The target is an HPr family phosphocarrier protein from Paenibacillus.

Target sequence: MEKQFTIKNPQGIHARPAGAIMKKATEYANAQIMLEFNGRKVSAKSITGVLTLGMKAGDIITVSAEGDQAAEAIDAVGAVLETVLD

Starting binder sequence: PSDFEDEAREEMIRILAEIEELLQEDPDLGAVRRRFERYARKFEGHPDILREAREAFEFMIEAYR

Predicted complex (target, then binder):
Amino acid sequence: MEKQFTIKNPQGIHARPAGAIMKKATEYANAQIMLEFNGRKVSAKSITGVLTLGMKAGDIITVSAEGDQAAEAIDAVGAVLETVLD
Amino acid sequence: PSDFEDEAREEMIRILAEIEELLQEDPDLGAVRRRFERYARKFEGHPDILREAREAFEFMIEAYR
Repeated sequence: MEKQFTIKNPQGIHARPAGAIMKKATEYANAQIMLEFNGRKVSAKSITGVLTLGMKAGDIITVSAEGDQAAEAIDAVGAVLETVLD
Repeated sequence: PSDFEDEAREEMIRILAEIEELLQEDPDLGAVRRRFERYARKFEGHPDILREAREAFEFMIEAYR
């Protein structure tokens, strides 16, 4: 199960927004949550994985999940991806 | 940001990934913090990169407290 989201943060995804993504993903303990961009797929629960994607404003990211509450996890993580954080 | 700044940031991310692997194998937070600080000295000429590295490291270790 997967959905696409657009990065809204004008500075891209650095440590603070990456941390927020990771923290949201870890709220879904029984779901495997992945981010995919430019052929690279990483766990949303790994802050270094999130950072390595190099996500910039306007990039389209695929969020996929398996396990418990997968649909909810995708929407929640995607909402953070589309949030502008300082 | 220049190509040079981008290369430094990529190196920072590689170092953080090595630290994350160490935490997964042996969550000795004191030893891992000492290793991180040793690596972080390489970015003293890049204060923005160093700040991001420290922020990412603190998020990383919160899961092990």

All structures and effects on binding described here are computational predictions, not measurements.

## Mutant 1

With p.Glu55Phe, p.Phe59Leu and p.Glu62Gln, the binder is predicted to bind far less avidly than the starting design, which remains the template for further edits. In the template's third helix, Glu55 and Glu62 form salt bridges with target Arg16 and Lys23, while Phe59 lies against target Gly19, Met22, Lys23 and Ile47. The mutant cannot be placed reliably on the target. Losing the charges and the ring may each contribute, but their effects are not separated.

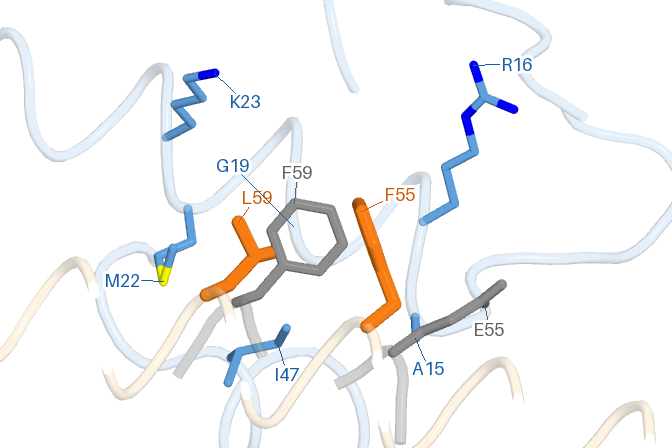
Binder edits p.Phe59Leu and p.Glu55Phe near target Arg16, Met22, Lys23 and Ile47, with old side chains gray, new ones orange and target residues blue. The close-ups each come from a single predicted structure, whose polar contacts are dashed; the text counts only contacts that most of the models share.

## Mutant 2

Provided p.Ile13Glu is present, the binder's hold is expected to loosen. Ile13, in the binder's first helix, rests against target Leu51, whereas glutamate only grazes target Leu51 and Thr52. Binder Arg9 also loses its hydrogen bond and packing with target His14. A carboxylate probably suits the nonpolar leucine poorly, and the edit is dropped.

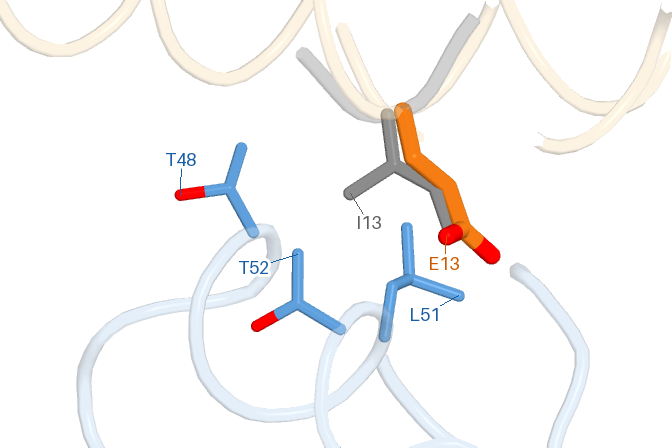
Binder edit p.Ile13Glu with target Thr48, Leu51 and Thr52.

## Mutant 3

For p.Arg9Tyr versus the template, predicted binding is about equivalent. Tyrosine preserves the hydrogen bond from the first helix to target His14, though not arginine's packing against it, suggesting that this packing matters little. The template keeps Arg9.

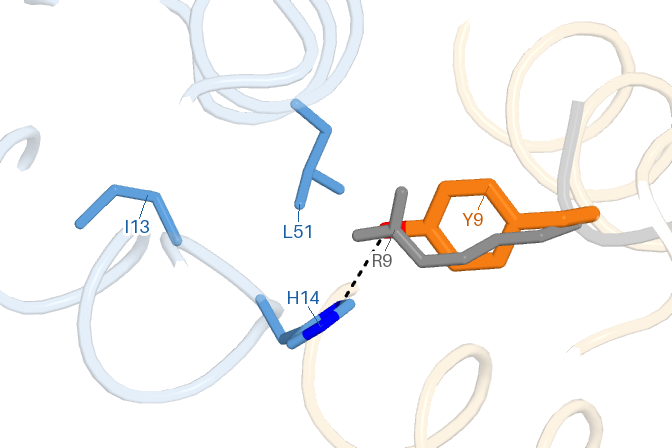
Binder edit p.Arg9Tyr with target Ile13, His14 and Leu51.

## Mutant 4

The edit p.Arg65Gln, compared with the template, is predicted to enhance affinity. Neither side chain at this C-terminal loop position makes a lasting target contact. Elsewhere, binder Ala17 and Glu20 gain packing against target Thr48 and Ser46, respectively, while binder Arg9 loses its packing against target His14. The first helix may settle differently, but no direct contact explains the gain. This mutant becomes the template.

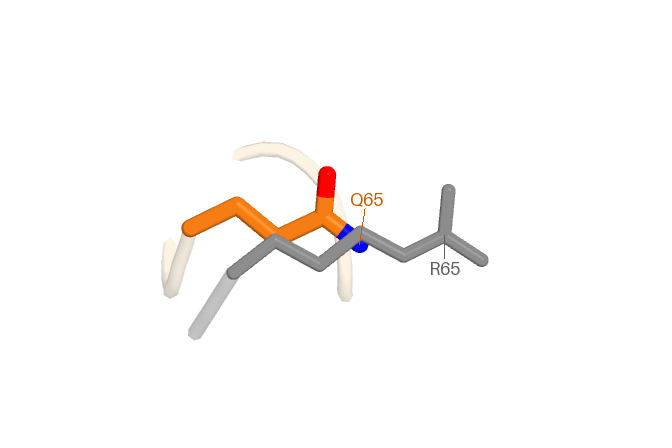
Binder edit p.Arg65Gln, with no target residue near enough to draw.

## Mutant 5

When p.Arg9Leu, p.Glu20Asn and p.Glu55Tyr are tried, modelled binding drops sharply. In the template, Arg9 only skims the target, Glu55 leans on target Arg16, and Glu20 in the first helix hydrogen-bonds to target Ser46 and Thr48. No dependable arrangement emerges for the mutant. A shorter, neutral asparagine may serve those hydroxyl-bearing residues less well, although the other edits could share responsibility. None is retained.

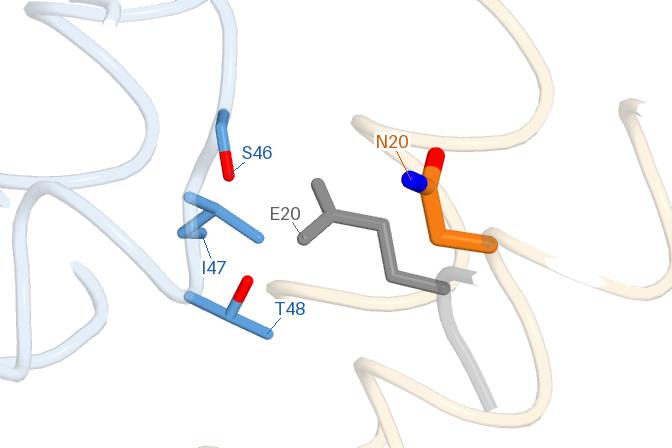
Binder edit p.Glu20Asn with target Ser46, Ile47 and Thr48.

## Mutant 6

With p.Phe59Asn, the binder is expected to bind much less avidly. The template's ring spans target Arg16, Gly19, Lys23 and Ile47. Asparagine stays against Gly19 and Lys23 and hydrogen-bonds to the lysine, which also gains packing from binder Glu62. These additions apparently fail to repay the lost coverage, particularly of the hydrophobic Ile47. The template is unchanged.

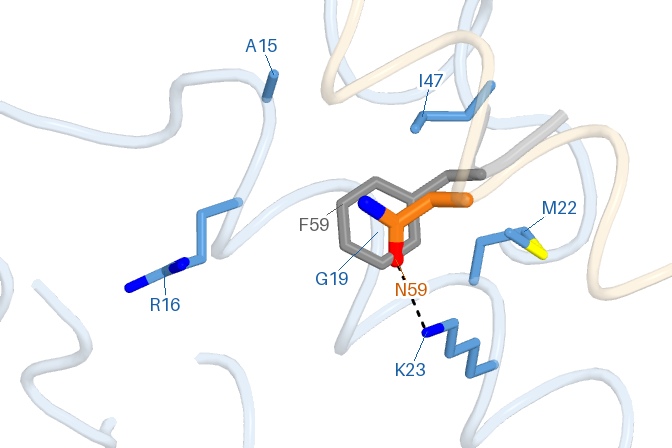
Binder edit p.Phe59Asn with target Arg16, Gly19, Lys23 and Ile47.

## Mutant 7

Provided p.Glu20Met, p.Glu52Arg and p.Glu55Asp are present, the predicted hold loosens greatly. In the template, Glu20 bonds to target Ser46 and Thr48, and Glu55 meets target Arg16. Glu52, in the third helix, fits against target His14 and Ala15 and hydrogen-bonds to the Ala15 backbone. Methionine is a poor hydrogen-bond partner, and arginine may be repelled near target Arg16, but the mutant's placement is too uncertain to confirm either explanation. The edits are discarded.

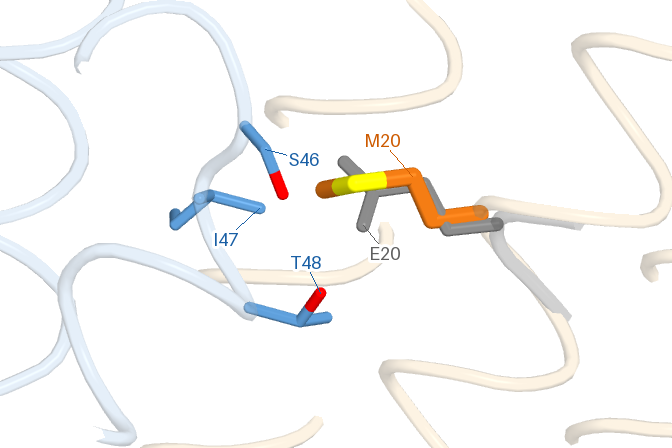
Binder edit p.Glu20Met, overlaid on the template's pose, with target Ser46, Ile47 and Thr48.

## Mutant 8

The combination of p.Glu52His, p.Phe59Gln and p.Glu62Asp, compared with the template, is predicted to reduce affinity severely. It alters the third-helix residues that bond to the target's Ala15 backbone, cover its Ile47 and pair with its Lys23. No trustworthy complex results. Reduced nonpolar surface at position 59 and shorter reach at 62 are plausible but unresolved causes. The template stands.

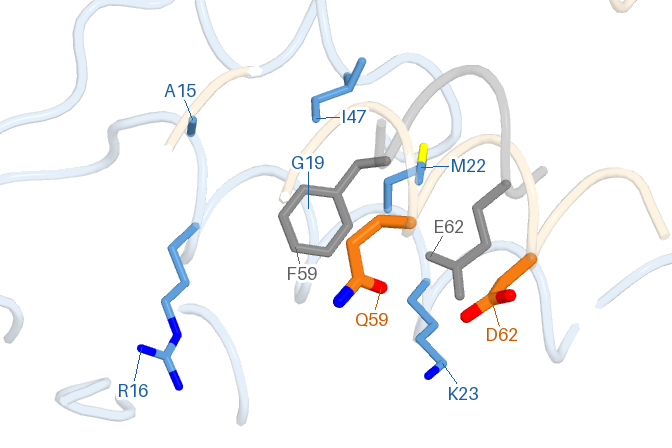
Binder edits p.Phe59Gln and p.Glu62Asp with target Arg16, Gly19, Lys23 and Ile47.

## Mutant 9

For p.Arg9Lys, p.Ile13Val and p.Leu16His versus the template, computed binding is far weaker. Along the template's first helix, Ile13 sits against target Leu51, which Arg9 and Leu16 only brush. The mutant has no well-defined binding position. A smaller residue at 13 and a more polar one at 16 could erode this nonpolar face or disturb the binder's own packing. The edits are not kept.

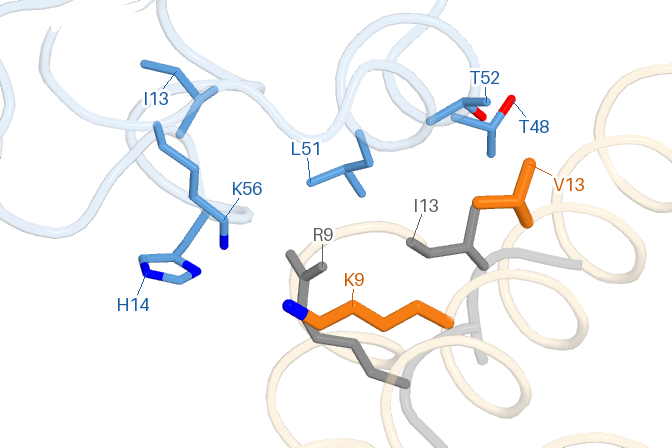
Binder edits p.Ile13Val and p.Arg9Lys with target His14, Thr48, Leu51 and Thr52.

## Mutant 10

When p.Ala56Val, p.Phe59Asn and p.Ala63Val are tried, modelled binding rises. In the third helix, Val56 fits against target Ala15, Ile47 and Leu51, which alanine scarcely reaches, and Val63 maintains contact with target Met22. Asn59 again gives up target Arg16 and Ile47 and hydrogen-bonds to Lys23. Binder Glu20 gains a bond to the target's Thr48 backbone, while binder Ile13 and Glu52 ease away from target Leu51 and Ala15.

Because p.Phe59Asn alone is strongly unfavorable on the same template, the valines as a pair account for the reversal. Val56 may replace the hydrophobic coverage lost with the ring, although it is not tested alone. All three edits enter the template.

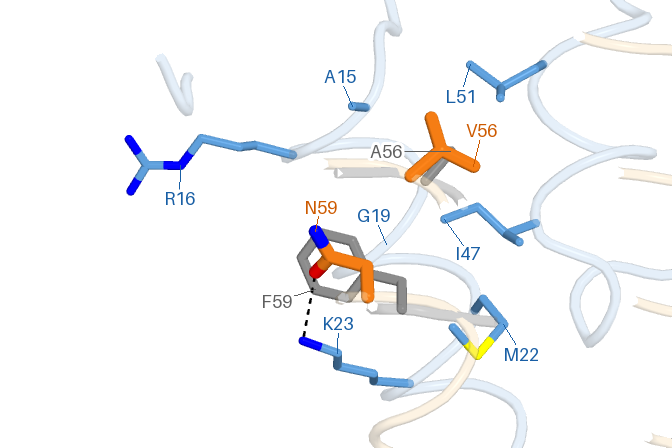
Binder edits p.Phe59Asn and p.Ala56Val with target Ala15, Gly19, Lys23, Ile47 and Leu51.

## Mutant 11

With p.Met60Leu, the binder is predicted to bind less avidly. Both side chains reach target Ile47 from the third helix, so the contacts do not explain the difference. Flexible, unbranched methionine may simply fit the space better, and it stays in the template.

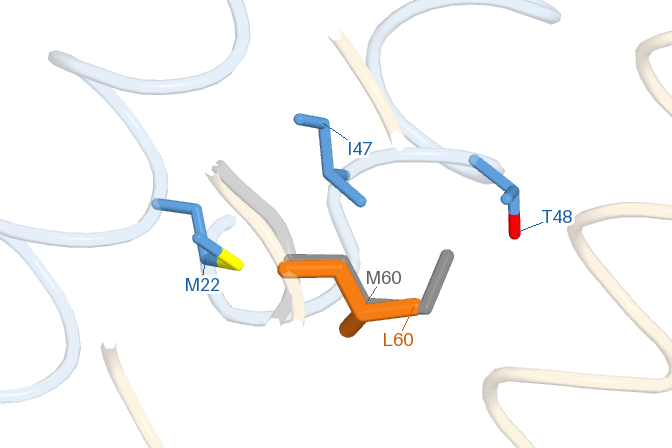
Binder edit p.Met60Leu with target Met22, Ile47 and Thr48.

## Mutant 12

Provided p.Leu23Phe, p.Tyr39Leu and p.Asp48Tyr are present, the binder's hold is expected to tighten. These positions lie in the first, second and third helices, respectively, and none engages the target persistently before or after editing. Nevertheless, binder Glu52 recovers its packing and backbone hydrogen bond at target Ala15, and binder Asn59 shifts its packing from target Lys23 to Ile47. An indirect adjustment of the helical bundle is plausible, with no single edit identifiable as the cause. All three are carried forward.

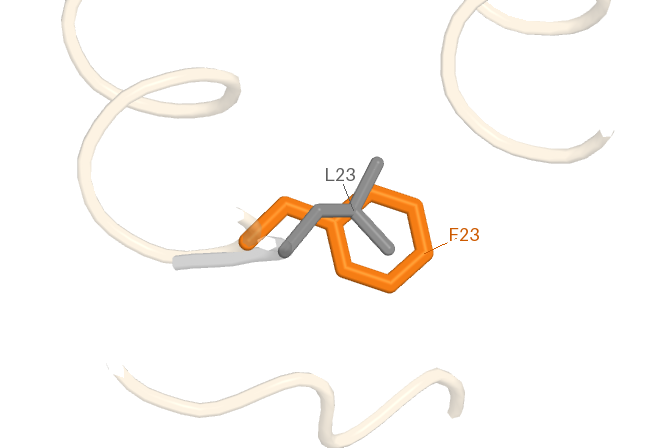
Binder edit p.Leu23Phe, with no target residue within drawing range.

## Mutant 13

For p.Tyr64Ile versus the template, predicted binding is weaker. Near the end of the third helix, Tyr64 lies against target Met22 and hydrogen-bonds to the backbone of target Lys45. Isoleucine sustains neither interaction, presumably because it lacks the ring's reach and the hydroxyl. Binder Glu52 also loses its bond to target Ala15, and binder Glu55 its packing against target Arg16. Tyr64 is retained.

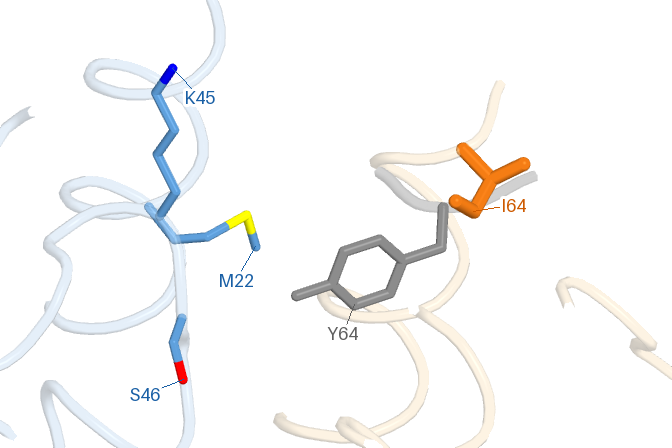
Binder edit p.Tyr64Ile with target Met22, Lys45 and Ser46.

## Mutant 14

The edit p.Ile13Leu, compared with the template, is predicted to leave affinity about the same. Binder Ile13 now makes only glancing contact with the target, and leucine restores packing against target Leu51. This may be offset by the loss of hydrogen bonds from binder Arg9 and Glu52 to target His14 and Ala15, and of contact between binder Ala17 and target Thr48. The template keeps isoleucine.

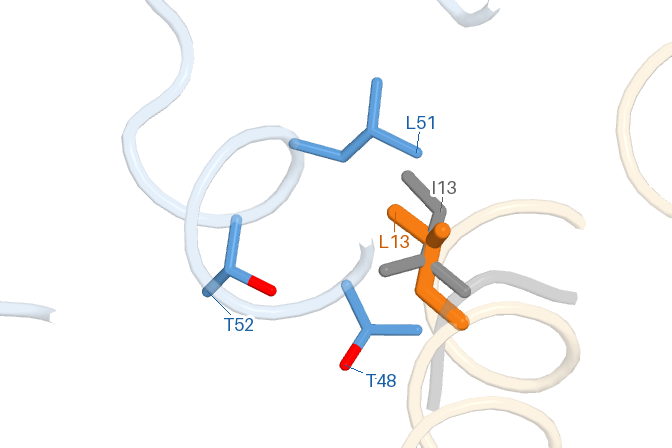
Binder edit p.Ile13Leu with target Thr48, Leu51 and Thr52.

## Mutant 15

When p.Glu20Pro, p.Glu62Gly and p.Val63Ile are tried, computed binding drops steeply. In the template, Glu20 hydrogen-bonds to target Ser46 and Thr48 and to the backbone of Ile47 and Thr48. Binder Glu62 pairs with target Lys23, and Val63 nestles against target Met22 and Thr26. The mutant cannot be positioned with confidence. Proline and glycine remove the carboxylates and tend to destabilize helices, making them likelier causes than isoleucine, although none is isolated. The template is unchanged.

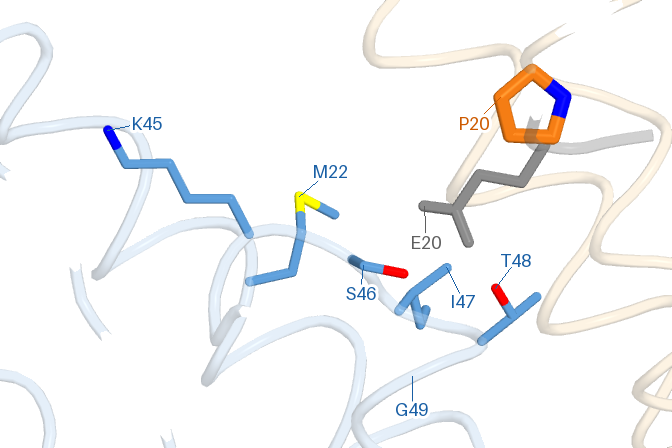
Binder edit p.Glu20Pro with target Lys45, Ser46, Ile47 and Thr48.

## Mutant 16

With p.Glu55Thr, the binder is expected to bind much as before. Threonine touches target Ala15 and Arg16 as glutamate does, suggesting that this template does not need a negative charge here. Binder Arg9 and Glu52 lose their hydrogen bonds to target His14 and Ala15, and binder Val56 its packing against target Leu51, at no evident net cost. The edit is not adopted.

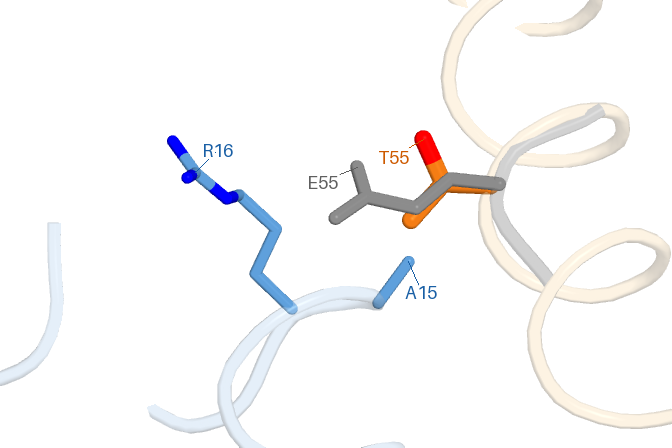
Binder edit p.Glu55Thr with target Ala15 and Arg16.

## Mutant 17

Provided p.Glu52Ile, p.Glu55Gln and p.Tyr64Arg are present, the modelled hold loosens greatly. Ile52 has no side-chain acceptor for the target's Ala15 backbone, Gln55 only brushes target Ala15 and Arg16, and Arg64 forfeits tyrosine's contacts with target Met22 and Lys45. Binder Val56 and Met60 also lose packing against target Ala15 and Ile47, and binder Arg9 its bond to target His14. The third helix appears less well seated along its length, and the edits are discarded.

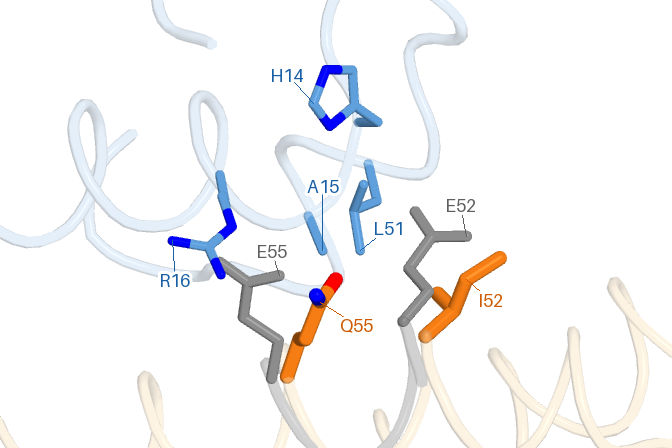
Binder edits p.Glu55Gln and p.Glu52Ile with target His14, Ala15, Arg16 and Leu51.

## Mutant 18

For p.Lys42Leu versus the template, predicted binding is roughly equivalent. Neither residue makes sustained contact with the target from this second-helix position, which probably explains why removing the charge matters so little. Lys42 remains.

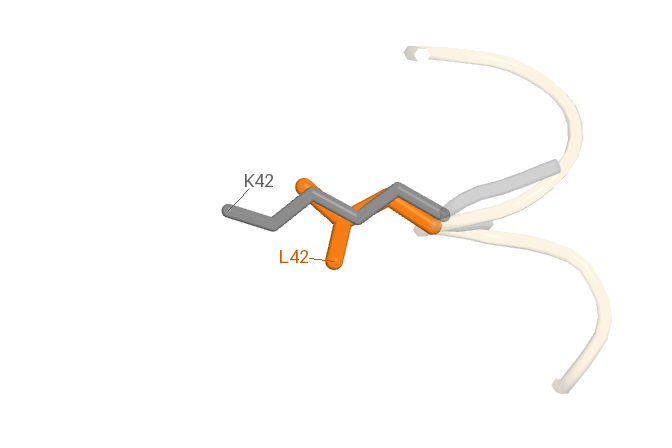
Binder edit p.Lys42Leu, with no target residue close enough to show.

## Mutant 19

The combination of p.Arg9Tyr, p.Ile13Val and p.Leu16Tyr, compared with the template, is predicted to reduce affinity greatly. In the template, Arg9 bonds to target His14, while Ile13 and Leu16 lightly touch the surface around target Thr48. No reliable binding geometry emerges for the mutant. Since p.Arg9Tyr alone is tolerated in the starting design, the changes at 13 and 16 may be responsible, perhaps by upsetting the first helix's packing. None is carried forward.

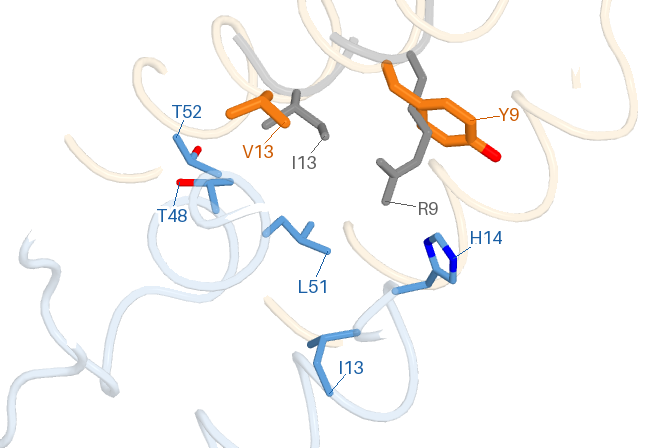
Binder edits p.Arg9Tyr and p.Ile13Val, overlaid on the template's pose, with target His14, Thr48 and Leu51.

## What the predictions favor

The best design is mutant 12, which has a confidently modelled interface and is predicted to bind far better than the starting design. It carries p.Leu23Phe, p.Tyr39Leu, p.Asp48Tyr, p.Ala56Val, p.Phe59Asn, p.Ala63Val and p.Arg65Gln.

Final binder sequence: PSDFEDEAREEMIRILAEIEELFQEDPDLGAVRRRFERLARKFEGHPYILREAREVFENMIEVYQ

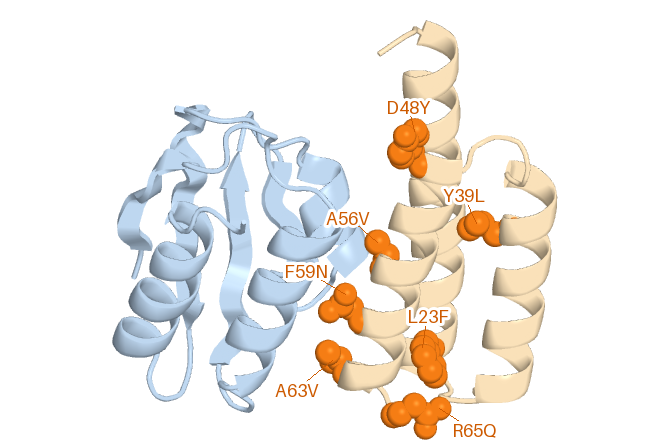
The final complex, with the target pale blue, the binder pale orange and side chains that differ from the start as orange spheres.

The predictions favor a third helix that covers the target's hydrophobic patch: Val56 against target Ala15, Ile47 and Leu51, Met60 against Ile47, and Val63 and Tyr64 against Met22. Polar partners surround this patch. Binder Glu20 offers a carboxylate to the target segment from Ser46 to Thr48, and binder Glu52 and Tyr64 bond to the target backbone at Ala15 and Lys45. Binder Asn59 and Glu62 engage target Lys23. The case for these three glutamates rests on their contacts and on combined edits only.

Binder positions 9, 13, 42 and 55 tolerate tyrosine, leucine, leucine and threonine, respectively, and edits away from the interface can improve predicted binding. The predictions disfavor glutamate at 13, leucine at 60, isoleucine at 64, asparagine at 59 without the accompanying valines, and combined edits that remove Glu20, Glu52 or Glu62 or remodel positions 9, 13 and 16 together.